# Design review: a nanobody against a Reichenbachiella ABM domain protein

The surface this nanobody covers combines helices and strands of an ABM domain-containing protein from Reichenbachiella, and presents a mixture of aromatic and charged side chains.

Target sequence: MYRVIWRYRVESERIKDFLKVYDSKGDWVQLFSKSPDYVKTELFCETETNQMFITIDYWTSKEAYQEFYKKHKKEVDLIDALGDNMTSLEERVAELMT

Starting nanobody: QVQLVESGGGLVQPGGSLRLSCAASGFISSHSAMGWFRQDPGKEREFVAALEVGSTRTAYADSVKGRFTISRDNAKNTLYLQMNNPKPEDTAVYYCARLFGPGELGNIDDVDYWGQGTQVTVSS

Backbone model:
Amino acid sequence: MYRVIWRYRVESERIKDFLKVYDSKGDWVQLFSKSPDYVKTELFCETETNQMFITIDYWTSKEAYQEFYKKHKKEVDLIDALGDNMTSLEERVAELMT
Amino acid sequence: QVQLVESGGGLVQPGGSLRLSCAASGFISSHSAMGWFRQDPGKEREFVAALEVGSTRTAYADSVKGRFTISRDNAKNTLYLQMNNPKPEDTAVYYCARLFGPGELGNIDDVDYWGQGTQVTVSS
């Protein structure tokens, strides 16, 4: 199981829009669900602030994750551009294998 | 949709320094890397340095480690290559590049946008 962890600071007036894109029924999950190697995304809000969010994306392998992004780069660029308008921070925190 | 424009090339003495700039227009995804490649006439482009946009990961070709430093100014959407202690073998056309996807840094096959290049000449 391959996991990618992202962290975001979201502009306070944009949180509803962020959730529509990044939650379990949002644009990212709809795109990733085109792959049989995509498992799920979990979204968390940090309890100390209303503006910090973490996603964990689950894939069957690192290779499947990499190939999917390359195959769908136009869609990835479009969705990532939506998130850029809502966030002041977006960083990949970790990649995990288990 | 992404345009990359290099500047700062020119003539430099061995042991001196030069800073290359790459101004990006358009959105550079956090799922991207940006990098520098270089080319001698009649040869394939070779990797120099790259960084991931969404993290702190960087990579350098062995030939430039310890001498060149890649950095990015997110606010200006500008990539830099600081070239310290250049050698005559560093003479080349230097290209800015966007690498798409979460692959290995420095893989030329991942490049989907190139700049026009800037000449660097290290005199003997």

All structures and effects described here come from computation, and none has been confirmed by experiment. Residues are numbered sequentially along each chain, not by an antibody scheme. Each candidate changes the nanobody's binding loops (CDRs) and is compared with the incumbent, the best design up to that point.

## 1. Pro102 to Phe

Pro102, in CDR3, rests against target Tyr65, Gln66 and Tyr69, and its backbone hydrogen-bonds to Gln66. Phenylalanine is predicted to be tolerated, without a clear gain, so the starting design remains the incumbent. The ring reaches target Trp6 and Arg92 while the backbone bond survives. The added contact may only offset the loss of proline's rigidity.

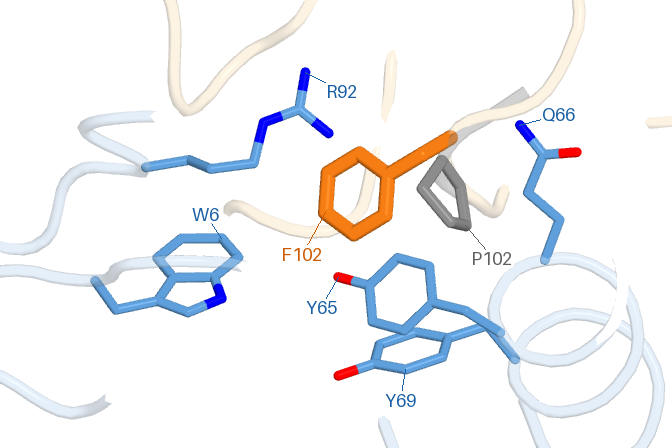
Pro102 to Phe, with the old side chain gray, the new one orange, and target Trp6, Tyr65, Gln66, Tyr69 and Arg92 blue. Each close-up shows one of several predicted models, with close polar atoms joined by dashes; only those that persist from model to model count as bonds in the text.

## 2. Asp110 to Gly and Asp112 to Lys

These CDR3 aspartates form salt bridges with target Lys70 and Lys73, respectively. Together, the changes are predicted to diminish binding and are dropped. The candidate cannot be placed reliably, but removing acids and adding a positive charge beside target lysines is a plausible cause.

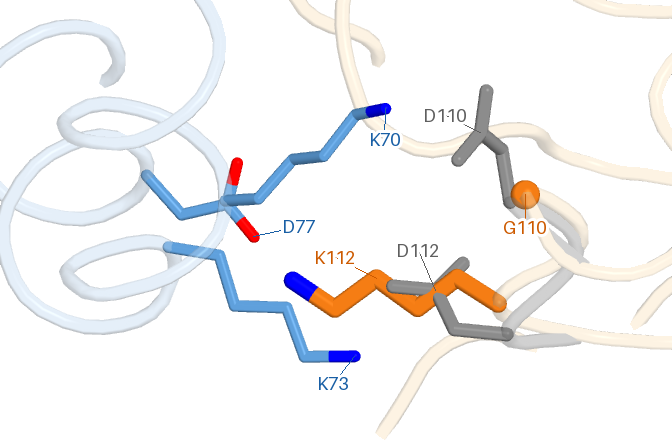
Asp110 to Gly and Asp112 to Lys, overlaid on the earlier pose near target Lys70, Lys73 and Asp77.

## 3. Asp112 to Leu

Here only the partner of target Lys73 changes. Predicted affinity is lower, and Asp112 stays. No dependable binding arrangement emerges, though the result suggests that a hydrophobic side chain cannot substitute for the charge pair.

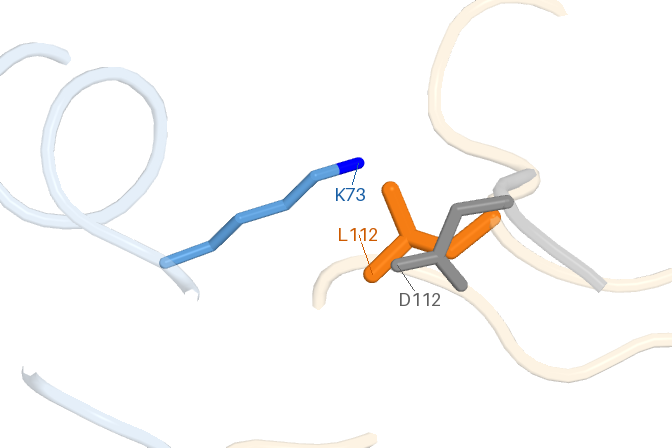
Asp112 to Leu, overlaid on the earlier pose beside target Lys73.

## 4. Phe100 to Asp

Phe100, in CDR3, lies across target Tyr69, Lys70, Lys73, Val76 and Asp77. The change is computed to be unfavorable and is discarded. Its contacts are uncertain, but aspartate probably offers too little nonpolar surface and may be repelled by Asp77.

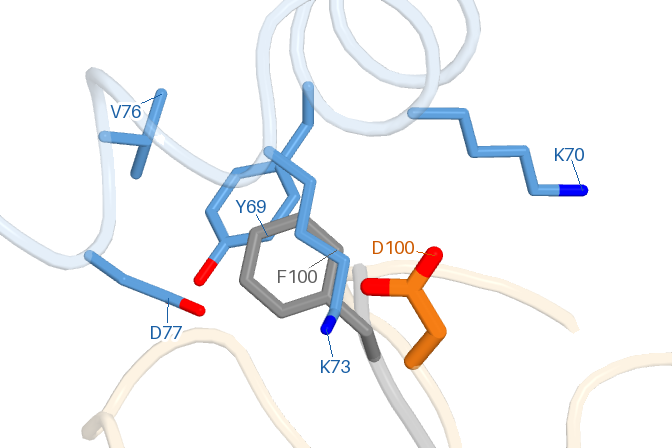
Phe100 to Asp among target Tyr69, Lys70, Lys73, Val76 and Asp77.

## 5. His31 to Tyr and Asp112 to Gln

His31, in CDR1, touches target Trp6, Tyr69, Val76 and Asp80, while Asp112 pairs with target Lys73. The combination is predicted to be damaging, leaving the incumbent in place. The modelled complex is too uncertain to interpret, and either the larger ring or the missing charge could be responsible.

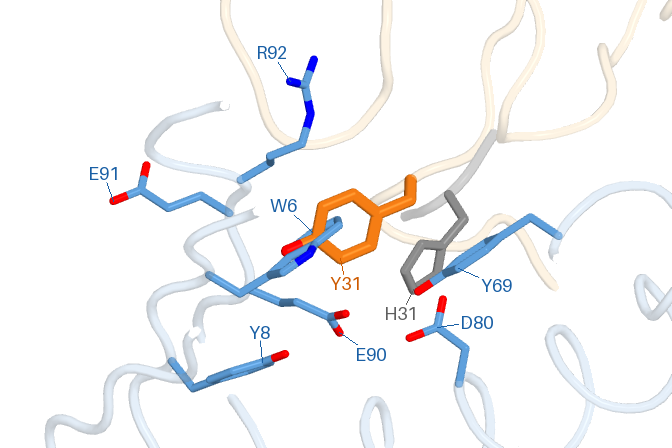
His31 to Tyr, overlaid on the earlier pose near target Trp6, Tyr8, Tyr69, Asp80 and Glu90.

## 6. Ser30 to Lys

Ser30, in CDR1, sits against target Trp6 and Glu90, with a backbone hydrogen bond to target Asp80. Lysine is predicted to boost binding, and this candidate becomes the incumbent. It keeps those contacts, leans on Asp80 and adds a salt bridge to target Asp84. A long, positive side chain appears well suited to this acidic patch.

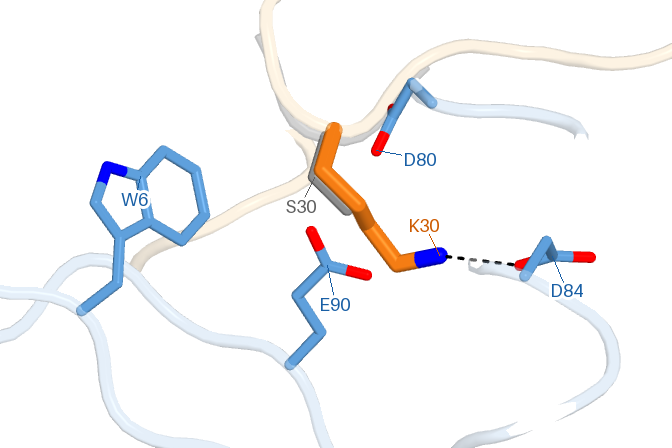
Ser30 to Lys beside target Trp6, Asp80, Asp84 and Glu90.

## 7. His31 to Arg and Asn107 to Asp

His31 meets target Trp6, Tyr69, Val76 and Asp80, whereas Asn107, in CDR3, has no persistent partner. Predicted affinity is higher, and both changes carry forward.

Arg31 nestles among target Trp6, Trp28, Tyr69 and Val76, hydrogen-bonds to Tyr8 and Tyr69, and forms salt bridges with Asp80 and Glu90. The binder's Lys30 loses contact with Trp6, and Asp107 stays unengaged. Arginine's fit to an aromatic, acidic pocket is the likelier explanation, although the changes are not tested separately.

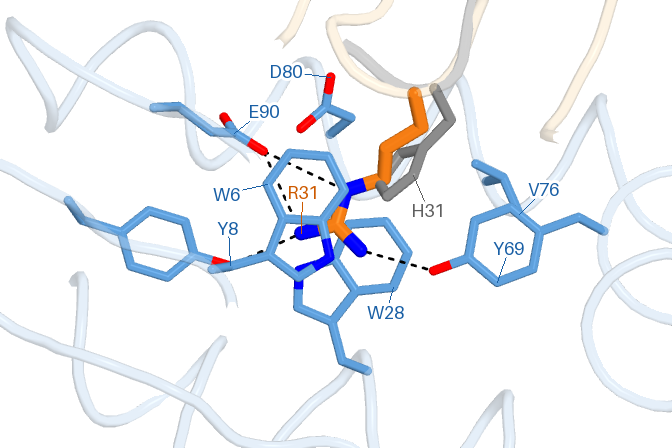
His31 to Arg among target Trp6, Tyr8, Trp28, Tyr69, Val76, Asp80 and Glu90.

## 8. Phe27 to Ile and Ser29 to His

In CDR1, Phe27 covers target Asp80, Ala81 and Asp84, and Ser29 hydrogen-bonds to Asp80. The pair is computed to be strongly unfavorable and is set aside. Ile27 only grazes Asp84, while His29 takes over the patch and hydrogen-bonds to Asp84. The nanobody moves, and its Arg31 loses its packing with target Tyr69 and Val76. That displacement may explain the loss, but cannot be assigned to either change alone.

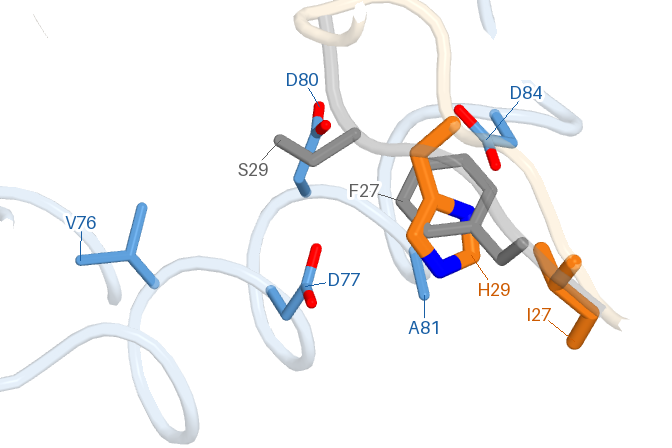
Phe27 to Ile and Ser29 to His near target Asp80, Ala81 and Asp84.

## 9. Arg98 to His

Arg98, in CDR3, forms a salt bridge with target Asp77. Histidine is predicted to diminish binding, so arginine is retained. Shorter and mostly neutral, His98 finds no lasting partner, which probably accounts for the decline. The binder's Arg31 also loses its packing against target Tyr69 and Val76.

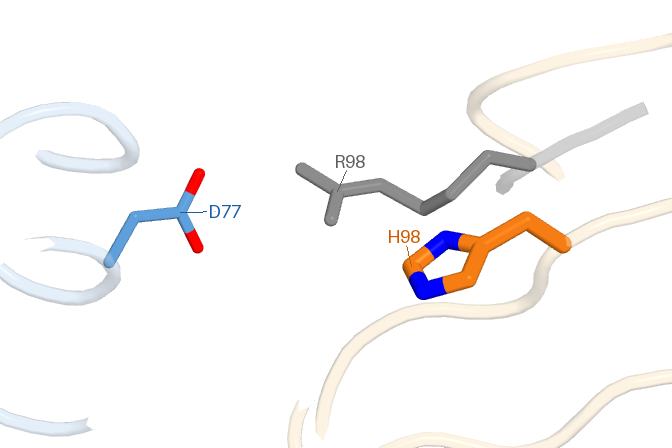
Arg98 to His beside target Asp77.

## 10. Gly54 to Pro

Gly54, in CDR2, makes a backbone-to-backbone hydrogen bond with target Arg92. With proline, predicted affinity is lower, and the incumbent stands. Pro54 touches target Trp6, but the backbone bond disappears, as does the bridge from binder Arg31 to target Asp80. Proline lacks an amide hydrogen and restricts the backbone, either of which could spoil pairing with the strand.

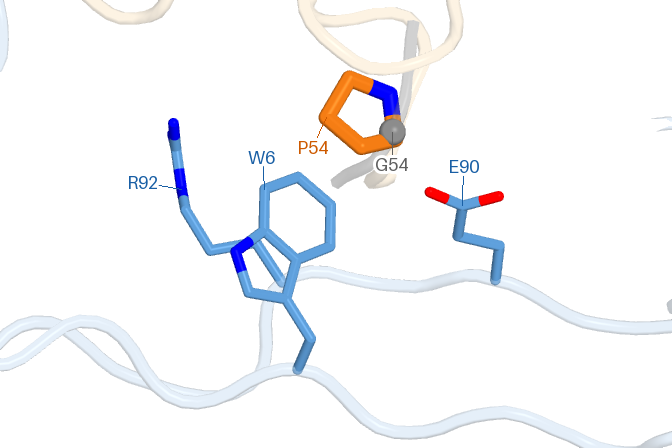
Gly54 to Pro near target Trp6, Glu90 and Arg92.

## 11. Phe27 to Asp

This candidate changes only the ring covering target Asp80, Ala81 and Asp84. It is predicted to be highly damaging and is not kept. Asp27 makes no sustained contact, probably because it gives up the ring's broad surface and brings negative charge to an acidic helix.

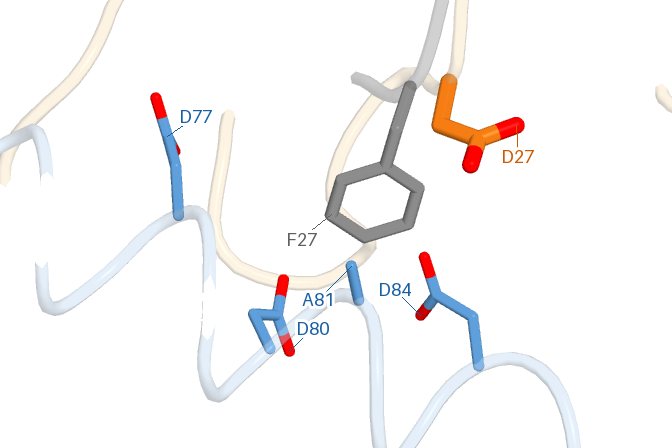
Phe27 to Asp near target Asp77, Asp80, Ala81 and Asp84.

## 12. Arg31 to Tyr

Arg31 fills the pocket around target Trp6 and Trp28, bonding to Tyr8, Tyr69, Asp80 and Glu90. Tyrosine is predicted to diminish binding sharply, so Arg31 stays. The ring retains the packing but none of those polar bonds, and new salt bridges from binder Lys30 to Asp80 and Glu90 do not compensate. Filling this pocket seems insufficient without arginine's charge and hydrogen bonding.

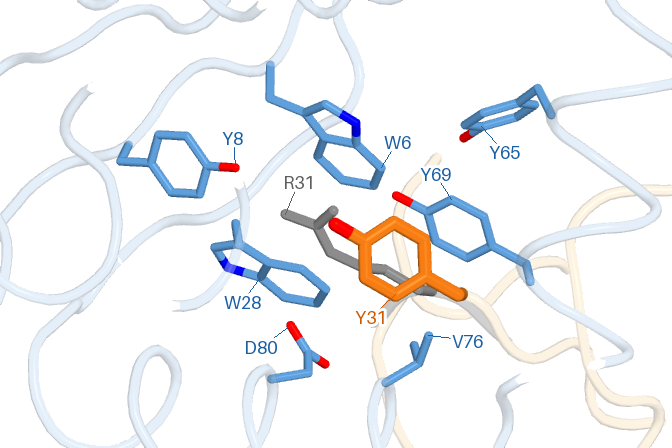
Arg31 to Tyr among target Trp6, Tyr8, Trp28, Tyr69, Val76 and Asp80.

## 13. Gly101 to Asn

Gly101, in CDR3, only brushes target Tyr69. Asparagine is predicted to be advantageous and joins the incumbent. It settles against target Lys70, and binder Glu104 gains a hydrogen bond to target Gln66, while binder Asp110 loses its bridge to Lys70. A modest polar side chain may help seat the loop along this helix.

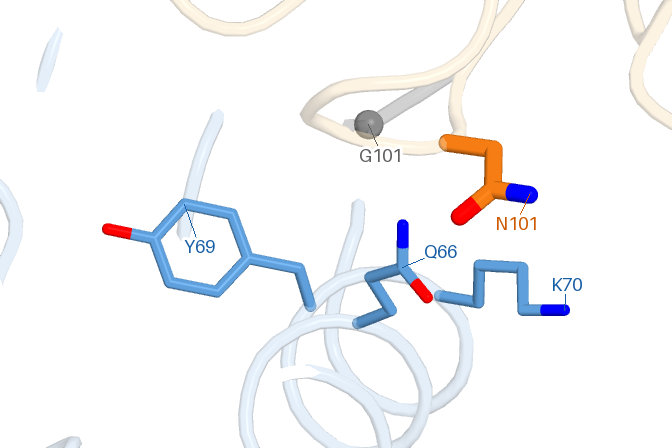
Gly101 to Asn beside target Gln66, Tyr69 and Lys70.

## 14. Asn101 to Glu

Asn101 now rests against target Lys70. Predicted affinity is far lower with glutamate, and asparagine remains. Glu101 contacts target Tyr69 instead of pairing with the lysine, the nanobody repositions, and its Arg31 loses its hold on Tyr69. Extra length or negative charge may be hard to accommodate here.

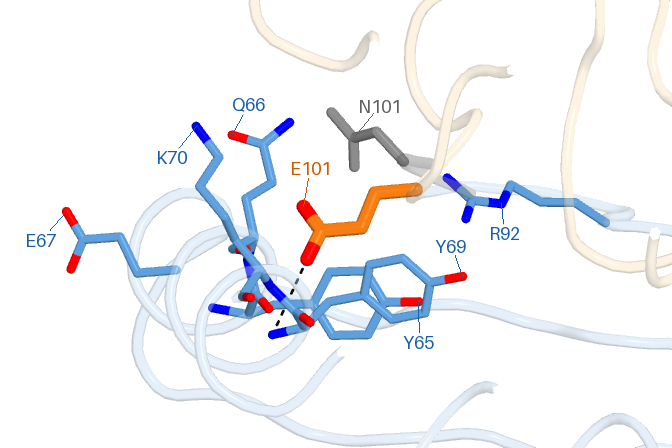
Asn101 to Glu, with the old binder overlaid on the new pose near target Gln66, Glu67, Tyr69 and Lys70.

## 15. Pro102 to Phe

The change from candidate 1 returns in the current incumbent, where Pro102 contacts target Tyr65 and Tyr69 and hydrogen-bonds to Gln66 through its backbone. This time it is computed to be unfavorable, and proline stays. Phe102 keeps only Tyr65, and the binder's Asn101 and Glu104 lose their contacts with target Lys70 and Gln66. The loop's newer arrangement may depend more on proline.

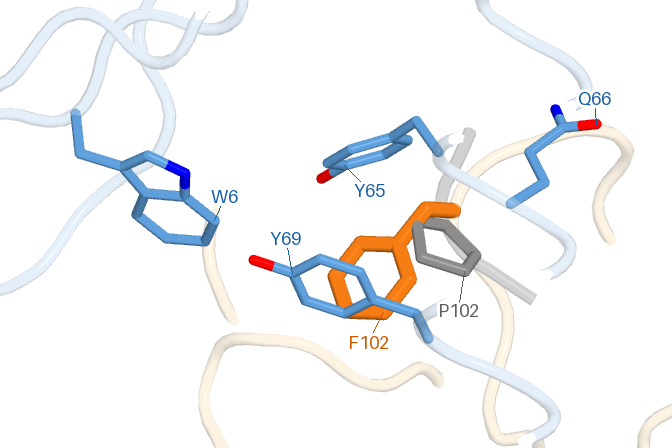
Pro102 to Phe near target Trp6, Tyr65, Gln66 and Tyr69.

## 16. Phe100 to Leu and Gly103 to Asn

Phe100 spans target Tyr69, Lys70, Lys73 and Val76, while Gly103, also in CDR3, skims target Lys62, Gln66 and Glu95. The pair is predicted to diminish binding greatly and is dropped. Leu100 retains only Lys73 and Val76, and Asn103 hydrogen-bonds to Gln66. The nanobody is displaced, with its Arg31 losing packing against Tyr69 and Val76. Either reduced coverage at position 100 or lost flexibility at 103 could be responsible.

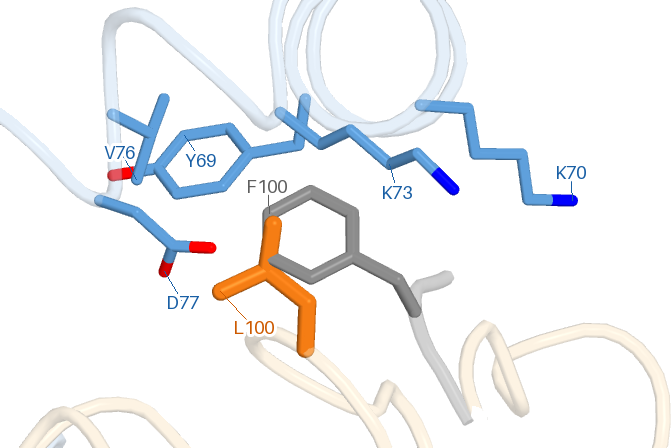
Phe100 to Leu among target Tyr69, Lys70, Lys73, Val76 and Asp77.

## The resulting design

The best design is candidate 13, carrying Ser30 to Lys, His31 to Arg, Gly101 to Asn and Asn107 to Asp. Its predicted affinity is far higher than the starting nanobody's, with moderate confidence in the modelled interface.

Final nanobody: QVQLVESGGGLVQPGGSLRLSCAASGFISKRSAMGWFRQDPGKEREFVAALEVGSTRTAYADSVKGRFTISRDNAKNTLYLQMNNPKPEDTAVYYCARLFNPGELGDIDDVDYWGQGTQVTVSS

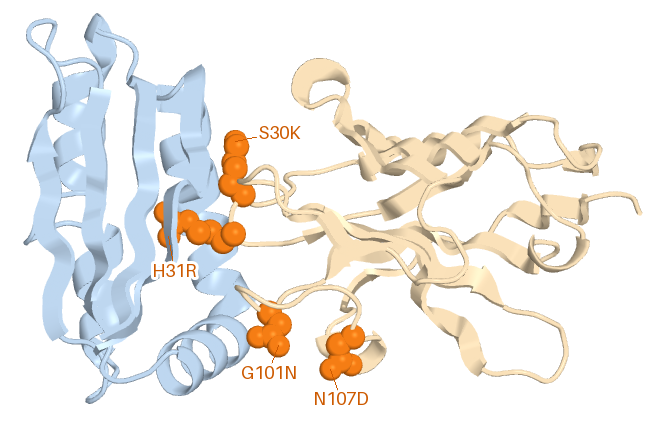
The whole final complex, with the target pale blue, the binder pale orange, and side chains that differ from the start as orange spheres.

## What this target wants from a binder

The predictions favor positive side chains in CDR1: Lys30 reaching target Asp84, and Arg31 bonding to target Tyr8, Tyr69 and Glu90 within the aromatic pocket. They also favor broad rings against the helices, with binder Phe27 over target Asp80, Ala81 and Asp84, and binder Phe100 over target Tyr69, Lys70, Lys73 and Val76.

Around these, the modelled interface benefits from complementary charges, binder Arg98 with target Asp77 and binder Asp112 with target Lys73. Binder Gly54 permits backbone pairing with target Arg92, while a compact, neutral Asn101 and a rigid Pro102 suit the helix bearing target Gln66 and Lys70. Binder Asp107 has no demonstrated role.

The predictions argue against acids at binder positions 27, 100 and 101, tyrosine at 31, proline at 54, and removal of the charges at 98 and 112. Several of the least favorable candidates gain a local contact while loosening Arg31, so the predictions favor additions that leave this residue seated in its pocket.